# Varying a minibinder against adenosylcobinamide kinase

The target was adenosylcobinamide kinase from *Desulfurella*.

Target sequence: MKALFIGANKSGKSRLALEYTLKLASKKPYFIATGIPTDEEMKKKIEIHKKDRQNRFITIEEPLEIYRTIKPIEAYKLVDCLSFWVSNMLLNSKEDEILTEAEKISQIENSIFVINEVGAGVIPANELARKFAHYNGLVSQIVAKNSDEVYFCTAGLSLKVK

Starting binder: RKTAQELVQESFKSLLKEMDEDLDEETFTDAYLLFFEQVAQNYQPADGSFSSMSGEDFDEEALKKAAEKAKEEMKKEFDKVFRQ

Computed backbone of the complex, before any changes:
């Protein structure tokens, strides 16, 4: 099964997607972290009260090669988040690969995706800002189209819109 | 010699150290994305080439300026965005 969780800042999208992944998984699921690699000093800045999450998931830090990483995994995968991944691709001269990779990523079974609702009410002044909003929106559409379920998250609650 | 991604990430890590905040993972991700957007809004390469933002193929001085401005903006707005 494939699902997408969309939400703005502080919508609860990551927690809701994590809980849903644990509900679906029969084997220990994978957490695909697209964010900045954490060292010991940075881990102290990030509150890690979710020891149960760390023990209940196999974590892979993968900022760029999501498709290659998740393709061989049969267990459930929670990818958090695709917006961070888009920013990584833009900062690494991989703009031309974003949409093709998103199409491939979105077809991998047993995958739960998180994406941030970007660009609502903000008019990008520069090309890079415009590109980020543009690709994040297109990736959202590609993944939503190929997912079995889509959840809009707000105020810690989810609404199934697909 | 640093890549664009390394510069942006180091600036964000510096911001977090200056704020001395403990964040959960969702707040960390949201804060980074907001920071990246601020950097992007302020990135003005000297030759006007906005299409080049690769590891070695970017205007380092313009990116450093954008990152510093993004840090200052985030410091002013952090409580409004992430502490509610």
């Amino acid at each position: 099964m494939k699902a997408l969780f969309i939400g703005a800042n502080k919508s609860g999208k990551s927690r809701l997607a994590l809980e849903y992944t644990l509900k679906l998984a029969s084997k220990k699921p994978y957490f695909i972290a697209t964010g900045i690699p954490t060292d010991e000093e940075m881990k102290k800045k990030i509150e890690i009260h979710k020891k149960d999450r760390q023990n209940r998931f196999i974590t892979i830090e993968e900022p760029l090669e999501i498709y290659r990483t998740i393709k061989p995994i049969e267990a459930y995968k929670l990818v958090d988040c695709l917006s961070f991944w888009v920013s990584n691709m833009l900062l690494n001269s991989k703009e031309d690969e974003i949409l093709t990779e998103a199409e491939k990523i979105s077809q991998i079974e047993n995958s739960i995706f998180v994406i941030n609702e970007v660009g609502a009410g903000v008019i990008p002044a520069n090309e890079l800002a415009r590109k980020f909003a543009h690709y994040n929106g297109l990736v959202s559409q590609i993944v939503a189209k190929n997912s079995d379920e889509v959840y809009f998250c707000t105020a810690g609650l989810s609404l199934k819109v697909k | 010699r640093k890549t664009a991604q390394e510069l942006v990430q180091e600036s964000f890590k510096s911001l977090l150290k200056e704020m001395d905040e403990d964040l959960d993972e969702e707040t960390f991700t949201d804060a980074y994305l907001l920071f990246f957007e601020q950097v992007a809004q302020n990135y003005q390469p000297a030759d006007g080439s906005f299409s080049s933002m690769s590891g070695e193929d970017f205007d380092e001085e313009a990116l450093k300026k954008a990152a510093e401005k993004a840090k200052e903006e985030m410091k002013k707005e952090f409580d409004k965005v992430f502490r509610q």

All structures were computed rather than measured, and every judgment of binding came from a predicted interface score.

## Round 1: D30Y/S54Y

Binder D30, in helix 2, touched target N9, hydrogen-bonded to the K10 backbone and formed a salt bridge with target K13. Binder loop residue S54 made a backbone hydrogen bond to target S93.

The variant was far inferior by the score, and the start remained the current lead. It could not be placed reliably on the target, so neither tyrosine's contacts were known.

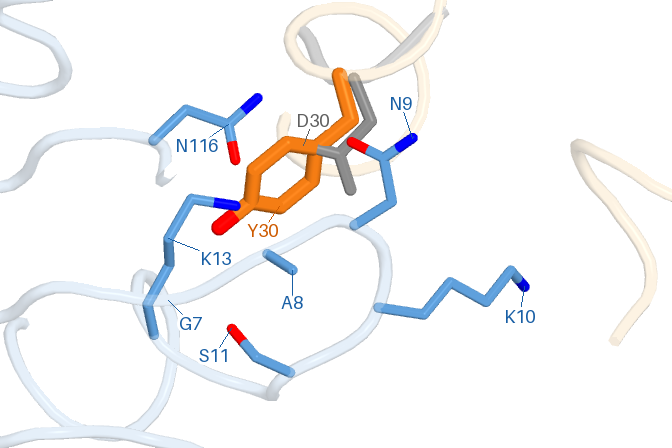
D30Y laid onto the earlier design's pose near target N9, K10 and K13, with the old side chain gray, the new one orange and target residues blue. In every panel, a dashed line is a polar contact in that particular model; a bond that most other predictions lack is treated as absent in the text.

## Round 2: D30V

Valine replaced the binder aspartate that paired with target K13.

This was predicted to destabilize the complex and was dropped. Again no reliable pose emerged. Valine and tyrosine both lack a negative charge, suggesting that this lysine-rich site favored a carboxylate.

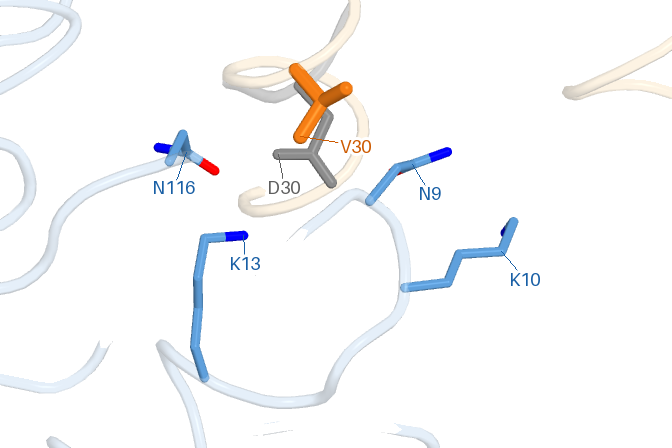
D30V beside target N9, K10, K13 and N116.

## Round 3: K13E/F28W

Binder K13, in helix 1, lay against target M42, while F28, in helix 2, touched target M42 and I46.

Superior by the score, the pair became the current lead. E13 hydrogen-bonded to target T38 and to the backbone of T38 and D39. W28 kept the phenylalanine's partners and added target G35, P37 and F84. Either the polar anchoring or the broader ring could have helped.

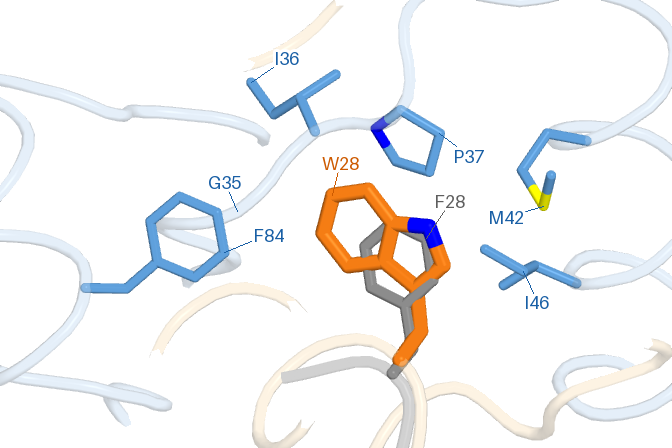
F28W among target G35, P37, M42, I46 and F84.

## Round 4: D24I/F36N

Binder loop residue D24 rested on target H49, and F36, in helix 2, covered target S87, L91 and F132.

The replacements were predicted to destabilize the complex greatly and were discarded. I24 still touched H49, but N36 traded the ring's packing for a hydrogen bond to S87. Uncovering that largely hydrophobic patch was the likelier cause.

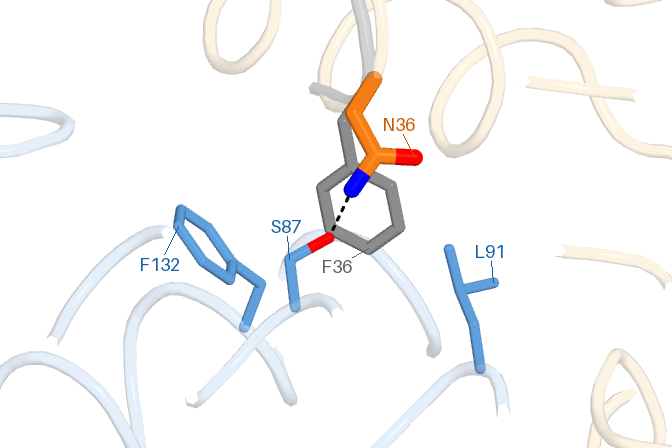
F36N facing target S87, L91 and F132.

## Round 5: D24Y/E25W

Binder D24 touched target H49. Its neighbor E25, in helix 2, met target F31, I46 and K50 and formed a salt bridge with target R53.

The score was about the same, and the current lead stood. Y24 made no lasting contact, and W25 only grazed I46. The salt bridge seemed dispensable, although a new contact between binder Y43 and target L128 may have compensated.

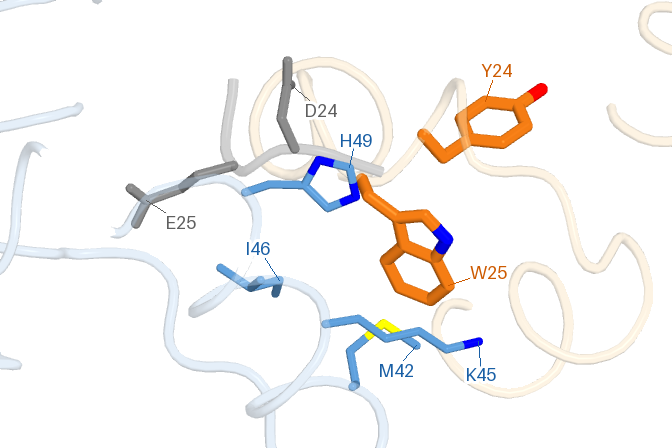
D24Y/E25W near target M42, K45, I46 and H49, with the old binder laid onto the new pose.

## Round 6: A4K/S54D

Binder A4, in helix 1, brushed target L91, while S54 touched target N92 and hydrogen-bonded to S93.

This variant was inferior by the score and was set aside. K4 gained packing against L91 and a hydrogen bond to S93, but binder Q5 lost its bond to N92. D54 left S93 for a salt bridge with target K131, close to target E95. Lost hydrogen bonds and repulsion from E95 plausibly outweighed the gains.

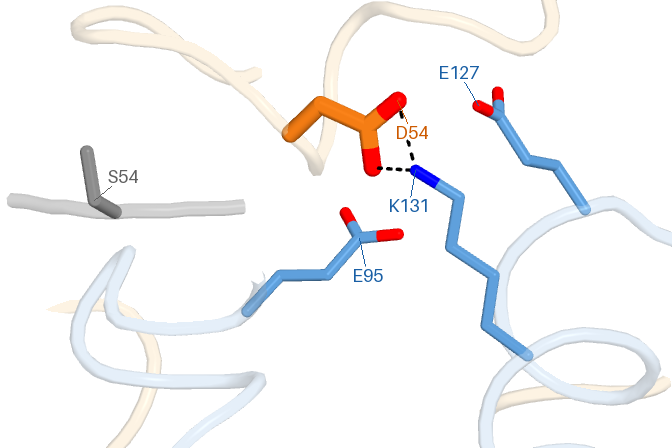
S54D near target E95, E127 and K131, with the old binder laid onto the new pose.

## Round 7: Q9M

Binder Q9, in helix 1, hydrogen-bonded to the backbone of target I36 and touched T38.

Methionine was predicted to stabilize the complex and entered the current lead. It gave up the hydrogen bond, kept T38 and reached target F84. A flexible nonpolar chain probably suited this aromatic neighbor better than an amide, which is costly to strip of water.

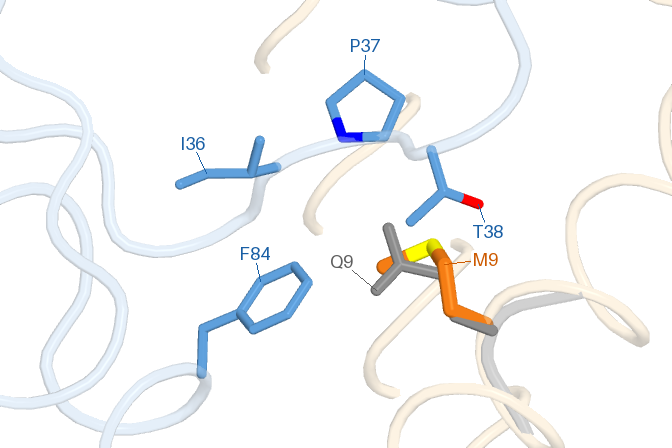
Q9M beside target I36, P37, T38 and F84.

## Round 8: E21S/Q84Y

Binder loop residue E21 and terminal Q84 only skimmed target K45 and K10, respectively.

Predicted stability was essentially unchanged, and neither replacement was kept. The S21 backbone hydrogen-bonded to K45, while Y84 found no steady partner. Both positions appeared peripheral.

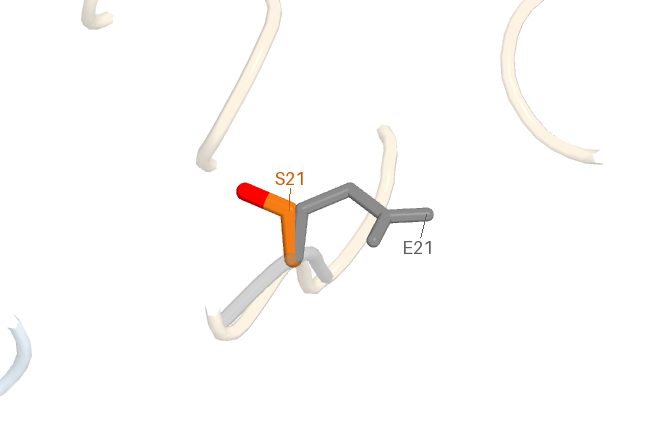
E21S, with no target residue close enough to be drawn.

## Round 9: Q41G/S49N

Binder Q41, in helix 2, touched target P124, A125 and A129 and hydrogen-bonded to the A125 backbone. Its own backbone bonded to target N126. Binder loop residue S49 scarcely reached target E127.

The variant scored about level with the current lead and was not adopted. G41 retained only the N126 bond, and N49 had no persistent contact. Despite its many neighbors, the glutamine side chain apparently contributed little.

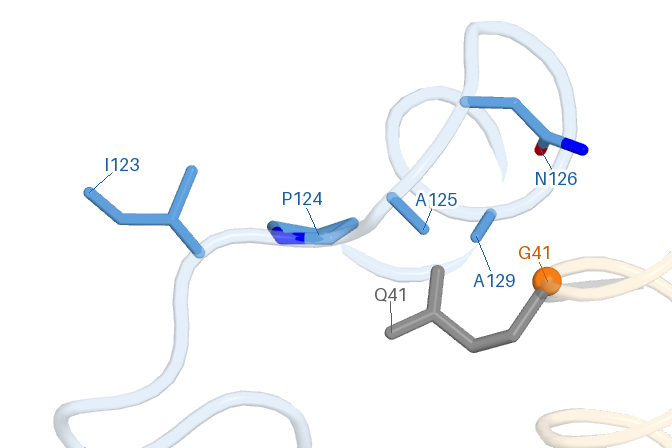
Q41G beside target P124, A125, N126 and A129.

## Round 10: L23F

Binder loop residue L23 made glancing contact with target H49.

The replacement was neutral by the score, so leucine stayed. F23 merely brushed target K45, I46 and H49, probably too loosely to benefit from its size. A new salt bridge between binder D20 and target K45 brought no evident advantage.

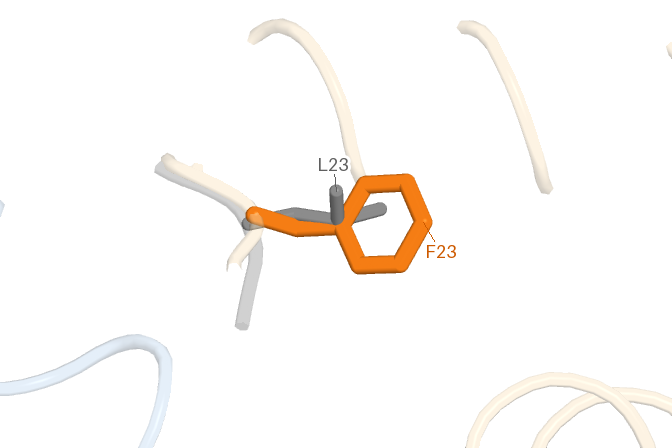
L23F, with no target residue within drawing distance.

## Round 11: E13D/Q41M

Binder E13 lay along target P37, T38 and D39, hydrogen-bonding to the latter two. Binder Q41 contacted target P124, A125, N126 and A129.

The pair was predicted to destabilize the complex and was rejected. D13 kept the hydrogen bonds but packed against target D39 and M42, leaving P37. M41 only grazed N126 and A129. Since glycine had been tolerated at position 41, the shorter acid was the stronger suspect, though it was not tested alone.

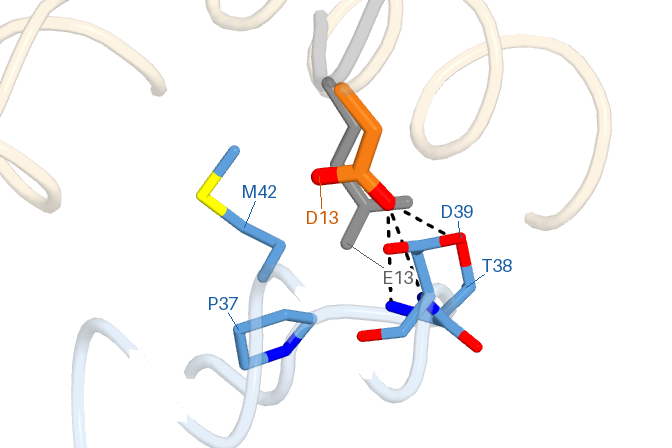
E13D against target P37, T38, D39 and M42.

## Round 12: L33F/F36W

In binder helix 2, L33 sat against target S83, F84 and N116. One turn along, F36 met target S87, L91 and F132.

The result was far inferior by the score, leaving the current lead in place. F33 gained target C81 and F132 but lost N116, and W36 added target L128. Binder E37, Q41 and S52 each lost a contact, suggesting that the extra bulk disturbed the fit.

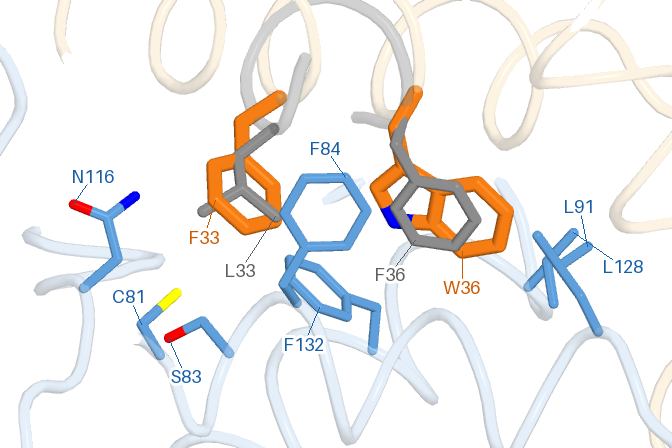
L33F/F36W among target C81, F84, L91, N116, L128 and F132.

## Round 13: Q41L/G55L

Binder Q41 engaged target P124 through N126 and A129, whereas loop residue G55 had no regular partner.

The score hardly moved, and the pair was not retained. L41 touched only A129, and L55 skimmed target S93. Position 41 again seemed tolerant.

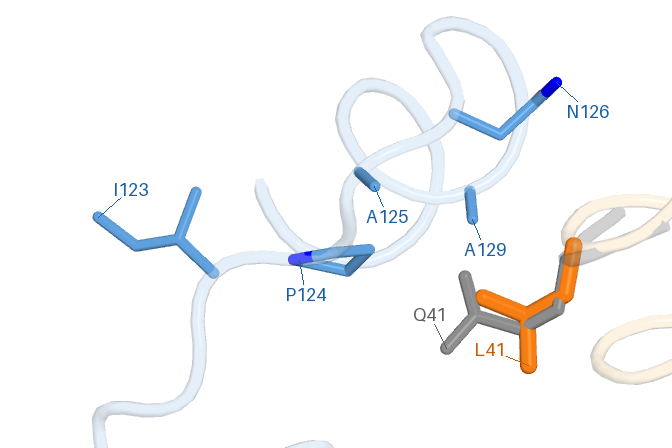
Q41L near target P124, A125, N126 and A129.

## Round 14: M53R/D57N

In the binder's long loop, M53 leaned on target L91 and L128, while D57 made no sustained contact.

Together the replacements were predicted to stabilize the complex, and the variant became the current lead. Their own contacts did not explain this: binder R53 sat near the like charge of target K131, and N57 remained unengaged. However, binder S52 gained packing against target L90 and backbone hydrogen bonds with K94 and E95, so the loop may have settled more favorably.

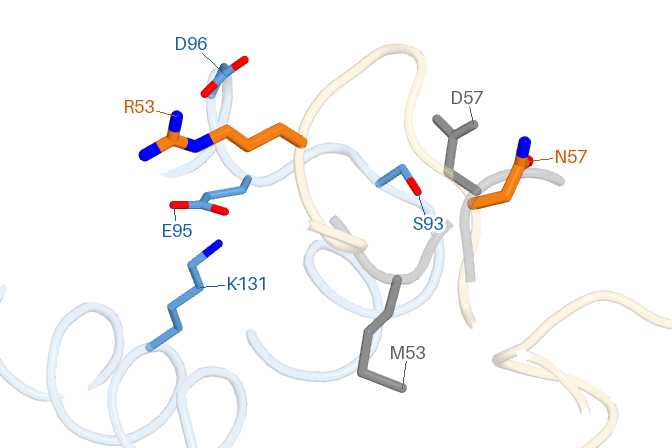
M53R/D57N near target S93, E95, D96 and K131, with the old binder laid onto the new pose.

## Round 15: E21K/F36W

Binder E21 lightly touched target K45, and F36 occupied the patch formed by target S87, L91 and F132.

Neither superior nor inferior by the score, the variant was not carried forward. K21 still grazed K45, and W36 again added target L128. Tolerance of tryptophan here implicated L33F, alone or combined with F36W, in round 12, although the surrounding sequence differed.

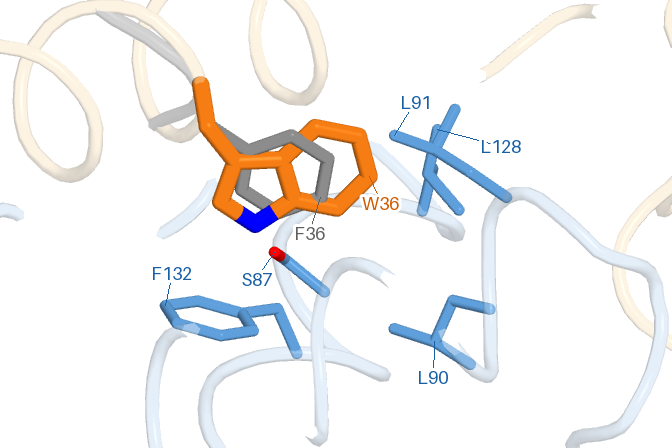
F36W against target S87, L90, L91, L128 and F132.

## The final design

The best design came from round 14 and carried Q9M/K13E/F28W/M53R/D57N. It was far superior to the start by the score, with a confidently predicted interface.

Final sequence: RKTAQELVMESFESLLKEMDEDLDEETWTDAYLLFFEQVAQNYQPADGSFSSRSGENFDEEALKKAAEKAKEEMKKEFDKVFRQ

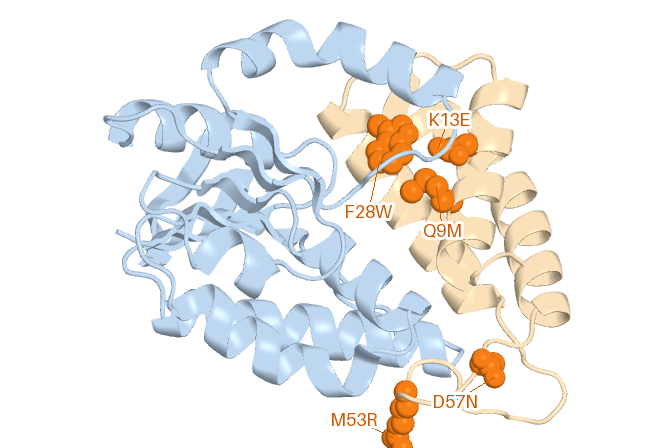
The final complex, with the target pale blue, the binder pale orange and side chains that differ from the start as orange spheres.

## What the target wants from a binder

The predictions favored a hydrophobic center, with binder M9, W28 and L33 around target F84 and an aromatic residue at binder position 36 over target L91 and F132. Acids flanked it: binder D30 paired with target K13, and E13, apparently preferable to aspartate, held the target backbone at T38 and D39. The binder loop carrying R53 and N57 added backbone bonds along target S93 to E95.

Binder positions 21, 23, 24, 25, 41, 49, 55 and 84 accepted some replacements without predicted gain. The predictions argued against removing the charge at position 30. Less directly, from paired replacements, they also disfavored a small polar residue at 36, extra bulk at both 33 and 36, and an acid at 54 beside target E95.